# Fitting an antibody to a fungal peptidylprolyl isomerase

This site on a fungal peptidylprolyl isomerase posed a problem of mixed chemistry. Aromatic and aliphatic side chains formed a greasy pocket, while the surrounding surface offered arginines, glutamines and backbone polar groups. A binder had to cover the nonpolar surface without stripping water from polar atoms and leaving them unpaired.

Target sequence: MFRRTIPLGSLRISSHQTLLTRRFHASAFNMGVTKETIKAGDGVNFPKKGDSVTMHYVGTFTKDGGKFDSSRDRGQPFVTKIGVGQVIKGWDEGVPQMSLGEKAKLFITYDYAYGERGHPAGIPPKADLTFEVELLKIN

Starting antibody variable domains: VH: QVQLVQSGAEVKKPGASVKVSCKAFGYTFTYYYIHWVRQAPGQGLEWVGWINLKSGKTNYAQKFQGRVTMTRDTSISTAYMELSRLRSDDTAVYYCARSSTEKLGPMTLDYWGQGTMVTVSS VL: DIQMTQSPSSVSASVGDRVTIACRASQSVNRALNWYQQRPGKAPQLLIYAADILESGVPSRFSGSGSGTDFTLTINSLQPEDFATYYCQQTGYNPFTFGGGTKLEIK

This is the structural model for those sequences.
């Protein structure tokens, strides 16, 4: 279930029906990346730290929707190890939340992307990024 | 098998120009940049610039701006570096190296050509 | 331009030794730091990228560490083929500058 910021804490707003959303223990709450599922995966096979993942992605600037990168345009899936700093932090934290076959949007704040610096191949400083990603293969 | 093969050694006089070629094998040429890096005898590595092989866009180190031109011919998977108004301190081995155009990680020079010796002497 | 300072400029060591090479950037390059090995008369070869990730086929005795401005290449249990010159390179900002190199010689 996708979970977002909960409005101000209220006593027992419908007590039992809102309990989980208000006092949810966000032991893995990711402030810099948010995932929105487009197509469900298998719900069973999730990448672990150090796994090799095969992905398709389309990267856009969150501000204006402009495309800056796409494996689909190149016609080649992208392969990387995940959770090890080989890719931006938003991917390292967001992709392990995807199950095999899942298609999702990752909304990544700039501090989980290329930060104050940007990328020398055309990502400006402080760019929030949105990726539409598809997890094709694990290992 | 990924391979970058460079043109042969060149001997030039001061004031001349040289054009070094770098032919790519075993991968999709336009998915990469080509970087040029030089190394004077007994010295370290010096980055000259890159070219985006799809768009033709370039970025040169300030030291070479105005004297270097990087081009490519995508039909034969070949990148070129031309350096003009040569002087004796341009004597070096000139390497081409590739990096991916994907932006998820930092740019890395994962495969290098064998180098082309350019000697500038009177 | 970001200046990259390597130390030491040369080091003598024996097979089986552990060697550490330092690289310092004049301003933060985050994790955009690569290491290359250059054997005499050969082109450089990528060893480590993104500060600490080994390139495919590189022996596990090589490791990298650091982020920001201070980076280290470590070679555990030196082998005869490791006697070469090592360069760091930042790719966080154009122009993509190299360190001055560290020559590793057999003692």
């Amino acid at each position: 279930m996708f979970r977002r910021t909960i409005p101000l804490g209220s006593l027992r707003i419908s007590s039992h029906q809102t309990l989980l959303t208000r006092r949810f223990h966000a032991s893995a709450f990711n402030m810099g990346v948010t995932k929105e599922t487009i197509k469900a995966g298998d719900g069973v096979n999730f990448p672990k730290k150090g796994d090799s993942v095969t992905m398709h992605y389309v990267g856009t600037f969150t501000k204006d929707g402009g495309k800056f990168d796409s494996s689909r345009d190149r016609g080649q899936p992208f392969v990387t190890k995940i959770g090890v700093g080989q890719v931006i932090k938003g991917w390292d934290e967001g992709v392990p939340q995807m199950s095999l076959g899942e298609k999702a949007k990752l909304f990544i704040t700039y501090d989980y992307a290329y930060g104050e610096r940007g990328h020398p191949a055309g990502i400006p400083p402080k760019a929030d990024l949105t990726f539409e990603v598809e997890l094709l293969k694990i290992n | 098998q990924v391979q970058l093969v460079q043109s042969g050694a060149e001997v030039k006089k001061p004031g001349a120009s040289v054009k070094v070629s770098c032919k790519a094998f075993g991968y999709t040429f336009t998915y990469y940049y080509i970087h040029w890096v030089r190394q004077a005898p007994g010295q370290g590595l010096e980055w000259v610039g890159w070219i985006n092989l799809k768009s033709g866009k370039t970025n040169y180190a300030q030291k070479f701006q105005g004297r270097v031109t990087m081009t490519r011919d995508t039909s034969i998977s070949t990148a070129y570096m031309e350096l003009s108004r040569l002087r004796s301190d341009d004597t070096a081995v000139y390497y081409c190296a590739r990096s991916s155009t994907e932006k998820l990680g930092p740019m890395t020079l994962d495969y290098w050509g064998q180098g082309t010796m350019v000697t500038v002497s009177s | 331009d970001i200046q990259m300072t390597q130390s030491p400029s040369s080091v003598s060591a024996s097979v089986g030794d552990r060697v550490t090479i330092a690289c310092r950037a004049s301003q933060s390059v985050n994790r955009a730091l690569n290491w290359y090995q250059q054997r005499p008369g050969k082109a450089p070869q990528l060893l480590i990228y993104a500060a600490d990730i080994l390139e495919s086929g590189v022996p596990s005795r090589f490791s990298g560490s650091g982020s920001g401005t201070d980076f280290t290449l470590t070679i555990n249990s030196l082998q005869p083929e490791d006697f070469a010159t090592y360069y760091c390179q930042q790719t966080g900002y154009n122009p993509f500058t190299f360190g001055g190199g560290t020559k590793l010689e057999i003692k």

All structures and binding effects described here were computed, and none was measured. Numbering runs sequentially along each chain and follows no antibody convention.

In the starting design, which served as the first lead, the third heavy-chain binding loop, CDR-H3, reached into the pocket, and the light chain met the rim.

## 1. Heavy-chain Tyr33Arg + light-chain Ile53Leu

This variant was predicted to associate with the target less readily than the current lead. Heavy-chain Tyr33, in CDR-H1, had rested against target Ala121, while light-chain Ile53, in CDR-L2, had grazed target Val84 and Gln86. The variant could not be placed reliably. A charged arginine may have suited the alanine's methyl group poorly, but neither swap was tested alone.

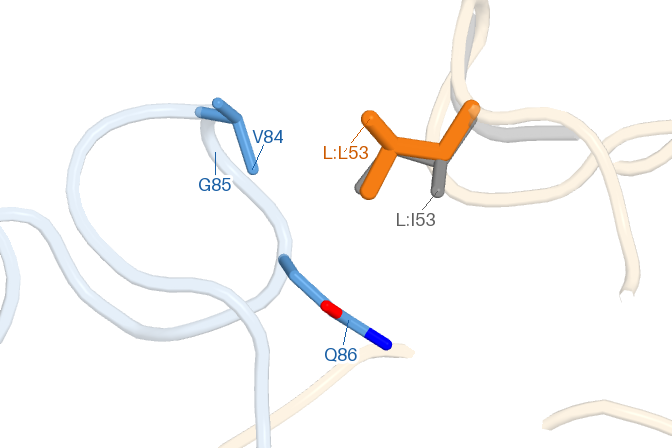
Light-chain Ile53Leu, overlaid on the earlier pose near target Val84, Gly85 and Gln86, with the old side chain gray, the new one orange and target residues blue. These views use one predicted model apiece and draw its polar contacts as dashes; only those that persist from model to model count as bonds in the text.

## 2. Heavy-chain Tyr31Lys + light-chain Ile53Arg

With these swaps, the antibody was predicted to grip the target worse. Heavy-chain Tyr31, in CDR-H1, had lain against target Arg74 and hydrogen-bonded to its backbone, and light-chain Ile53 had only skimmed the rim. No dependable pose emerged. Both swaps added positive charge, so repulsion from the target's arginines was one possible cause.

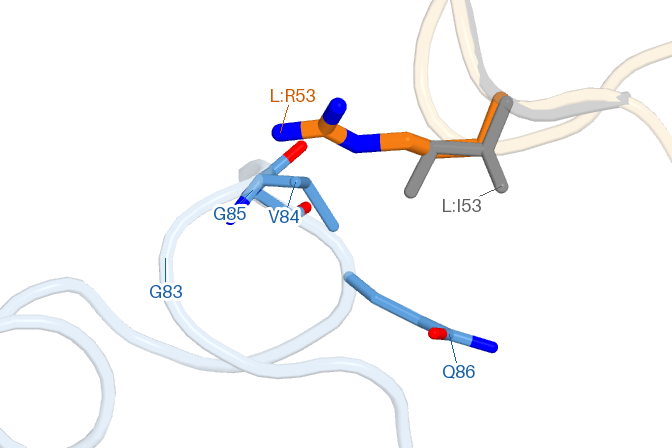
Light-chain Ile53Arg, overlaid on the earlier pose beside target Gly83, Val84, Gly85 and Gln86.

## 3. Heavy-chain Glu102Asp + Leu104His + Met107Phe

Predicted binding worsened greatly with these CDR-H3 swaps. Heavy-chain Leu104 had nestled among target Tyr57, Phe78, Val87, Trp91 and Phe131, its backbone hydrogen-bonding to target Ile88 and Tyr114. Heavy-chain Glu102 and Met107 had touched target Phe78 and His119, respectively. Burying a polar histidine in the greasy pocket was plausibly costly, though the new geometry was uncertain and the other swaps could have contributed.

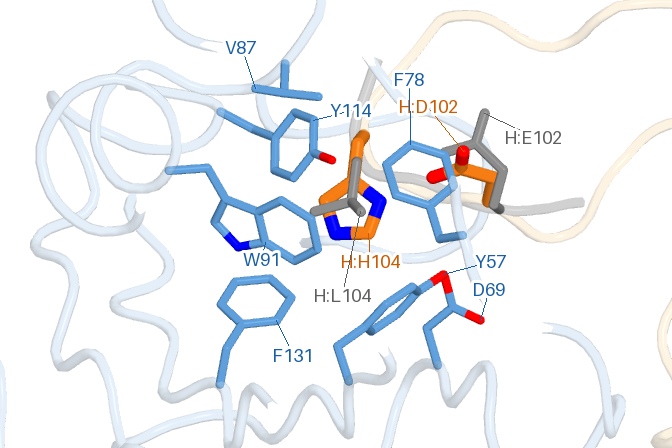
Heavy-chain Leu104His + Glu102Asp with target Tyr57, Asp69, Phe78, Trp91 and Tyr114.

## 4. Light-chain Gly92Ser

Affinity was expected to decrease after this CDR-L3 swap. The glycine had made only glancing contact with target Arg117 and Pro120. The serine variant gave no trustworthy pose, so the contacts did not explain the loss.

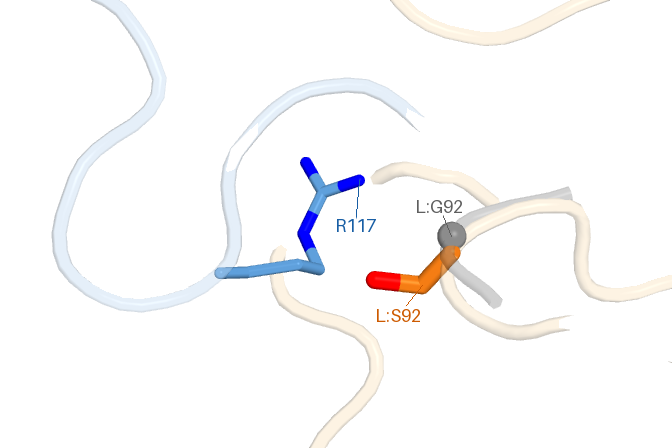
Light-chain Gly92Ser, overlaid on the earlier pose near target Arg117.

## 5. Heavy-chain Leu104Phe + light-chain Tyr49Gln + Tyr93His

The modelled variant associated less readily than the current lead. Besides enlarging the pocket leucine, it replaced two light-chain tyrosines: framework Tyr49, which had touched and hydrogen-bonded to target Gln86, and CDR-L3 Tyr93, which had leaned on target Arg117. Without a reliable structure, crowding in the pocket could not be distinguished from losses at the rim.

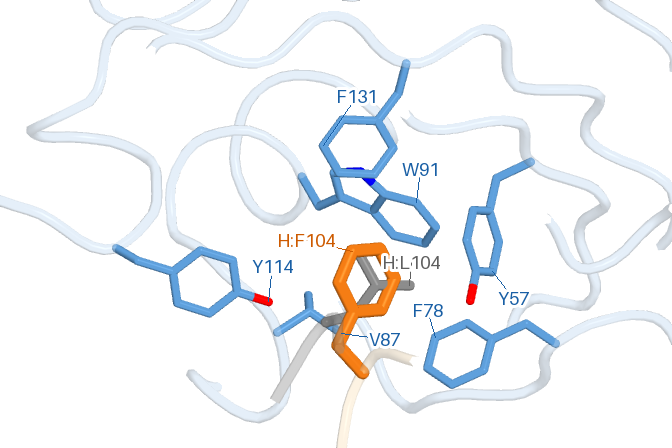
Heavy-chain Leu104Phe among target Tyr57, Phe78, Val87, Trp91, Tyr114 and Phe131.

## 6. Heavy-chain Lys103Tyr + light-chain Val29Ile

With this pair, the computed grip weakened. Heavy-chain Lys103 had hydrogen-bonded to the backbone of target Phe68 and lain along target His119, Ala121 and Ile123, while its own backbone bonded to target Asp69 and Tyr114. Light-chain Val29, in CDR-L1, had scarcely reached target Arg117. A rigid ring may have been a poor substitute for lysine's flexible chain and amine tip, but the pose was unresolved and the swaps were not separated.

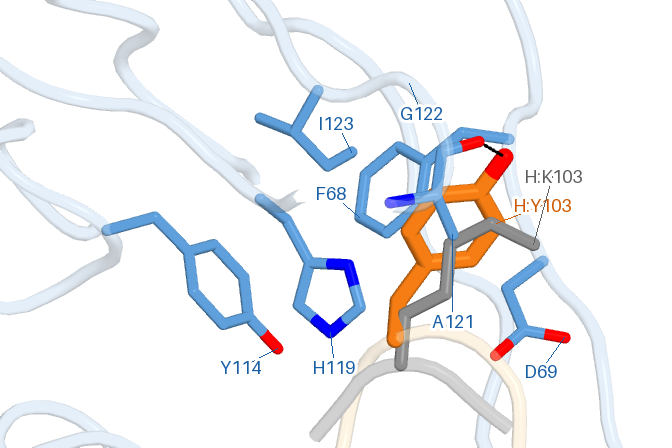
Heavy-chain Lys103Tyr with target Phe68, Asp69, Tyr114, His119, Ala121 and Ile123.

## 7. Light-chain Gly92Asp

Predicted binding improved greatly, and this variant became the current lead. Where glycine had merely brushed the target, aspartate formed a salt bridge with target Arg117. New hydrogen bonds joined the backbone of light-chain Ser28 to that arginine, and the backbone of heavy-chain Gly105 to target Tyr114, although heavy-chain Lys103 lost contact with target His119. Since serine had fared worse here, the benefit probably came from the negative charge more than from simply adding a side chain.

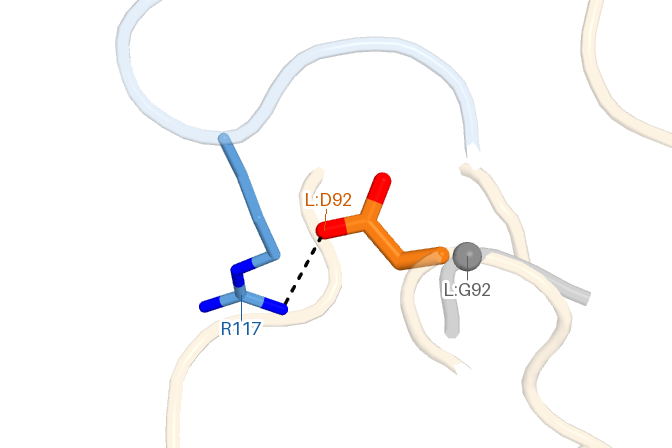
Light-chain Gly92Asp beside target Arg117.

## 8. Heavy-chain Glu102Leu + Met107Leu

Affinity was expected to fall sharply with these swaps. In the current lead, heavy-chain Glu102 rested on target Phe78, and heavy-chain Met107 on target His119 and Ala121. The variant had no convincing placement. Losing glutamate's charge or methionine's unbranched flexibility could have unsettled the pocket-binding loop.

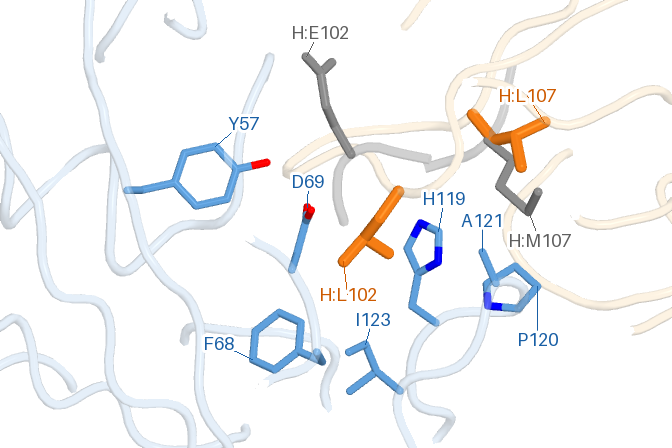
Heavy-chain Glu102Leu + Met107Leu with target Tyr57, Phe68, Asp69, His119 and Ala121.

## 9. Heavy-chain Tyr31Asn + Thr108Tyr

This variant was predicted to associate more readily than the current lead, and both swaps were carried forward. The smaller heavy-chain Asn31 preserved tyrosine's contact with target Arg74 and the hydrogen bond to its backbone. Heavy-chain position 108, in CDR-H3, had no persistent target contact before or after. Elsewhere, heavy-chain Trp50 settled against target Ala121. The gain may have been indirect, and neither swap could be credited alone.

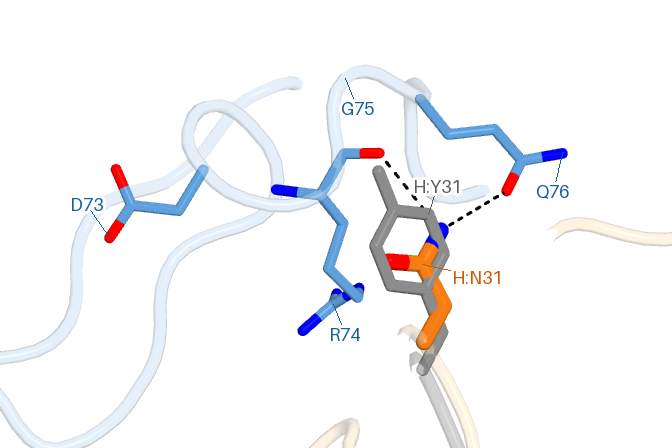
Heavy-chain Tyr31Asn near target Asp73, Arg74, Gly75 and Gln76.

## 10. Heavy-chain Leu104Phe + light-chain Ser28Asp + Tyr49Gln

With these swaps, the modelled antibody gripped far worse. Heavy-chain Phe104 still occupied the pocket but lacked the backbone hydrogen bond to target Ile88. Heavy-chain Gly105 lost its bond to target Tyr114, and heavy-chain Trp50 and Lys103 no longer nestled against target Ala121 and Phe68, respectively.

Light-chain Asp28 kept the backbone bond to target Arg117, while light-chain Gln49 gave up what had been, in this lead, a faint contact with target Gln86. New contacts with target His119 and Gly85 did not compensate. The larger ring may have displaced CDR-H3, although its effect was never isolated.

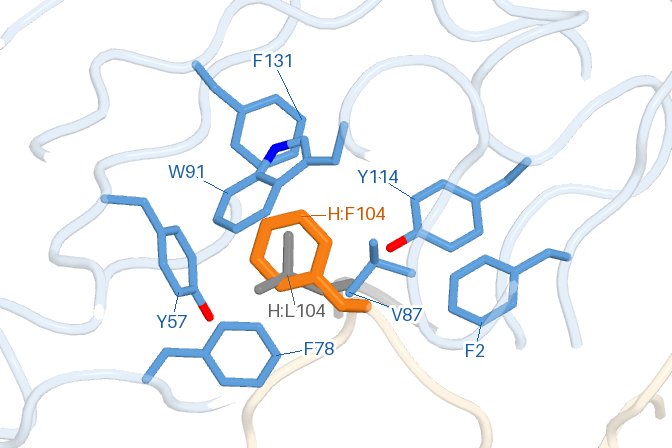
Heavy-chain Leu104Phe with target Tyr57, Phe78, Val87, Trp91, Tyr114 and Phe131.

## 11. Light-chain Asp52Ser + Tyr93Ala + Asn94Leu

Computed binding improved, and all three swaps entered the current lead. Light-chain Ala93 still touched target Arg117, suggesting that the ring was dispensable. Light-chain Leu94 traded a hydrogen bond to the backbone of target Pro120 for nonpolar contact with that proline, while position 52 of the same chain made no steady contact either way.

Heavy-chain Trp50 also reached target Pro120, and light-chain Ile53 closed on target Val84, though heavy-chain Leu104 lost touch with target Val87. Better nonpolar coverage of the rim was a plausible explanation for the combined gain.

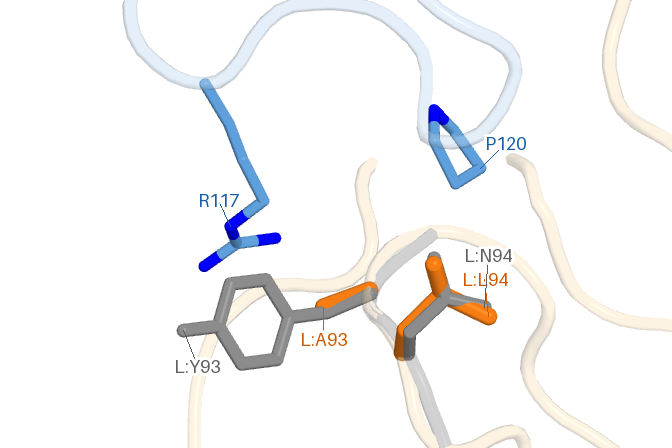
Light-chain Tyr93Ala + Asn94Leu beside target Arg117 and Pro120.

## 12. Light-chain Glu55Gln

Affinity was expected to stay about the same, and the swap was not kept. Neither side chain at this CDR-L2 position engaged the target consistently, which probably explained why removing the charge mattered little.

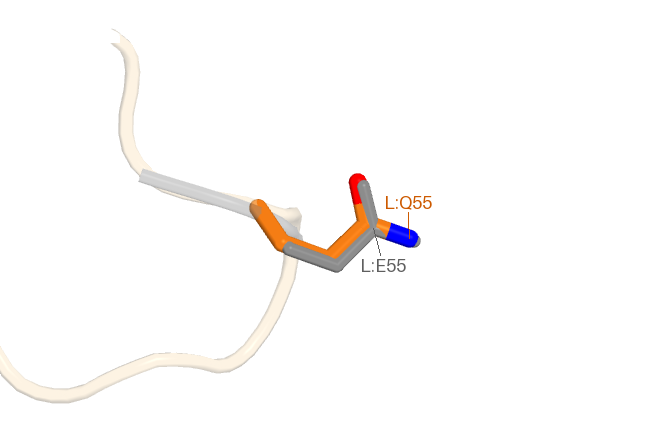
Light-chain Glu55Gln, with no target residue near enough to draw.

## 13. Light-chain Tyr49Leu

This variant was predicted to associate about as readily as the current lead, which stayed in place. Leucine remained against target Gln86 without tyrosine's hydrogen bond. Contacts from heavy-chain Trp50 to target Pro120 and from heavy-chain Lys103 to target Asp69 loosened, and light-chain Gln27 lost a hydrogen bond to target Arg117. These interactions apparently added little net benefit, as can happen when water offers an alternative partner.

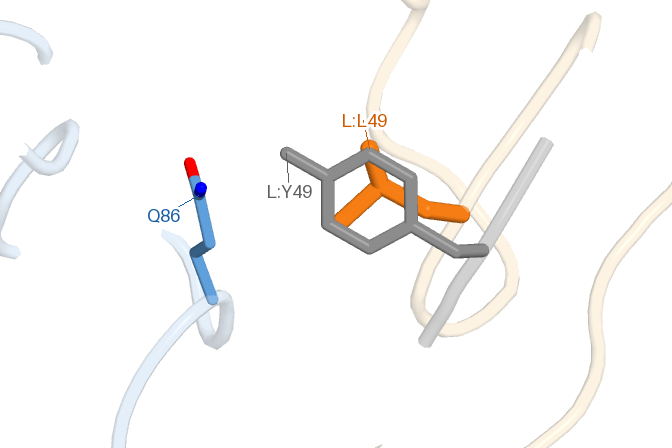
Light-chain Tyr49Leu beside target Gln86.

## 14. Heavy-chain Tyr33Phe + light-chain Thr91Ser

With these conservative swaps, the predicted grip was about the same, and neither was retained. Heavy-chain Phe33 sat against target Ala121, which tyrosine only grazed in the current lead. Light-chain Ser91, like threonine, just brushed target Pro120. Neither the lost hydroxyl nor the lost methyl group seemed important.

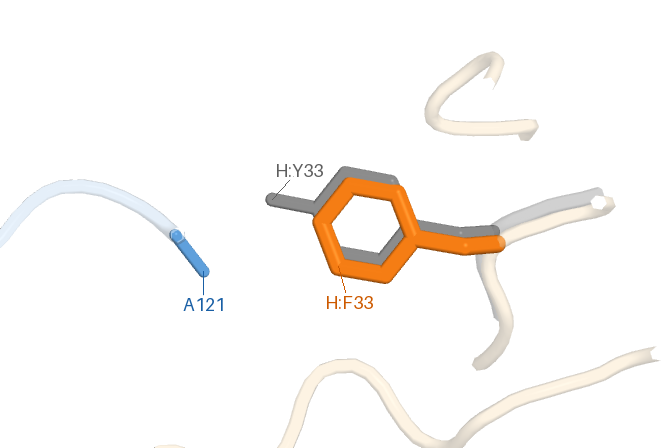
Heavy-chain Tyr33Phe beside target Ala121.

## 15. Heavy-chain Glu102Ile + Lys103Asn

Predicted binding worsened greatly, and the swaps were dropped. In the current lead, heavy-chain Glu102 touched target Phe78 and formed a salt bridge with target Arg74. Isoleucine instead lay against target His119, Ala121 and Ile123. Heavy-chain Asn103 moved to target Phe78, abandoning lysine's hydrogen bonds with target Phe68, Asp69 and Tyr114.

Heavy-chain Leu104 regained target Val87, while light-chain Gln27 lost its bond to target Arg117. The swapped positions had roughly exchanged surroundings, suggesting that the loop rearranged without its charged anchors.

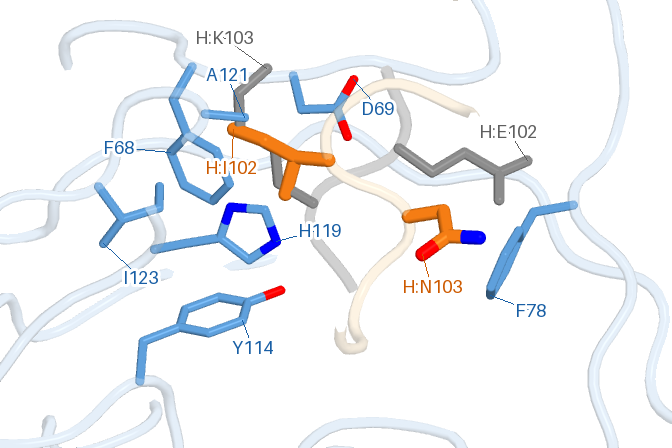
Heavy-chain Glu102Ile + Lys103Asn with target Phe68, Asp69, Phe78, Tyr114, His119, Ala121 and Ile123.

## What the predictions favored

The best design was variant 11, predicted to bind far better than the start. It carried heavy-chain Tyr31Asn + Thr108Tyr and light-chain Asp52Ser + Gly92Asp + Tyr93Ala + Asn94Leu.

Final sequences: VH: QVQLVQSGAEVKKPGASVKVSCKAFGYTFTNYYIHWVRQAPGQGLEWVGWINLKSGKTNYAQKFQGRVTMTRDTSISTAYMELSRLRSDDTAVYYCARSSTEKLGPMYLDYWGQGTMVTVSS VL: DIQMTQSPSSVSASVGDRVTIACRASQSVNRALNWYQQRPGKAPQLLIYAASILESGVPSRFSGSGSGTDFTLTINSLQPEDFATYYCQQTDALPFTFGGGTKLEIK

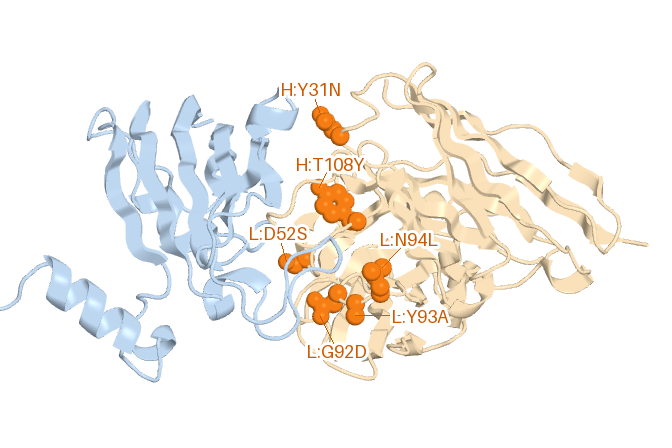
The whole final complex, with the target pale blue, the antibody pale orange and side chains that differ from the start as orange spheres.

At the pocket, the predictions favored an intact heavy-chain loop: acidic Glu102 beside target Arg74, long, flexible Lys103 reaching the backbone of target Phe68, aliphatic Leu104 among the aromatics, and Gly105 and Met107 near target His119. Backbone hydrogen bonds accompanied this fit. Every variant that altered heavy-chain position 102, 103, 104 or 107 fared worse, although each carried several swaps.

At the rim, the clearest preference was for aspartate at light-chain position 92, opposite target Arg117. Evidence from combined swaps also favored small Ala93 and nonpolar Leu94 in the light chain, where Leu94 joined Phe96 against target Pro120, and hydrogen-bonding Asn31 in the heavy chain. Light-chain position 49 tolerated leucine, and heavy-chain position 33 tolerated phenylalanine.

The predictions argued against serine at light-chain position 92 and, less directly, against bulkier or polar replacements for the pocket leucine, removal of the neighboring loop charges, and added positive charge in CDR-H1.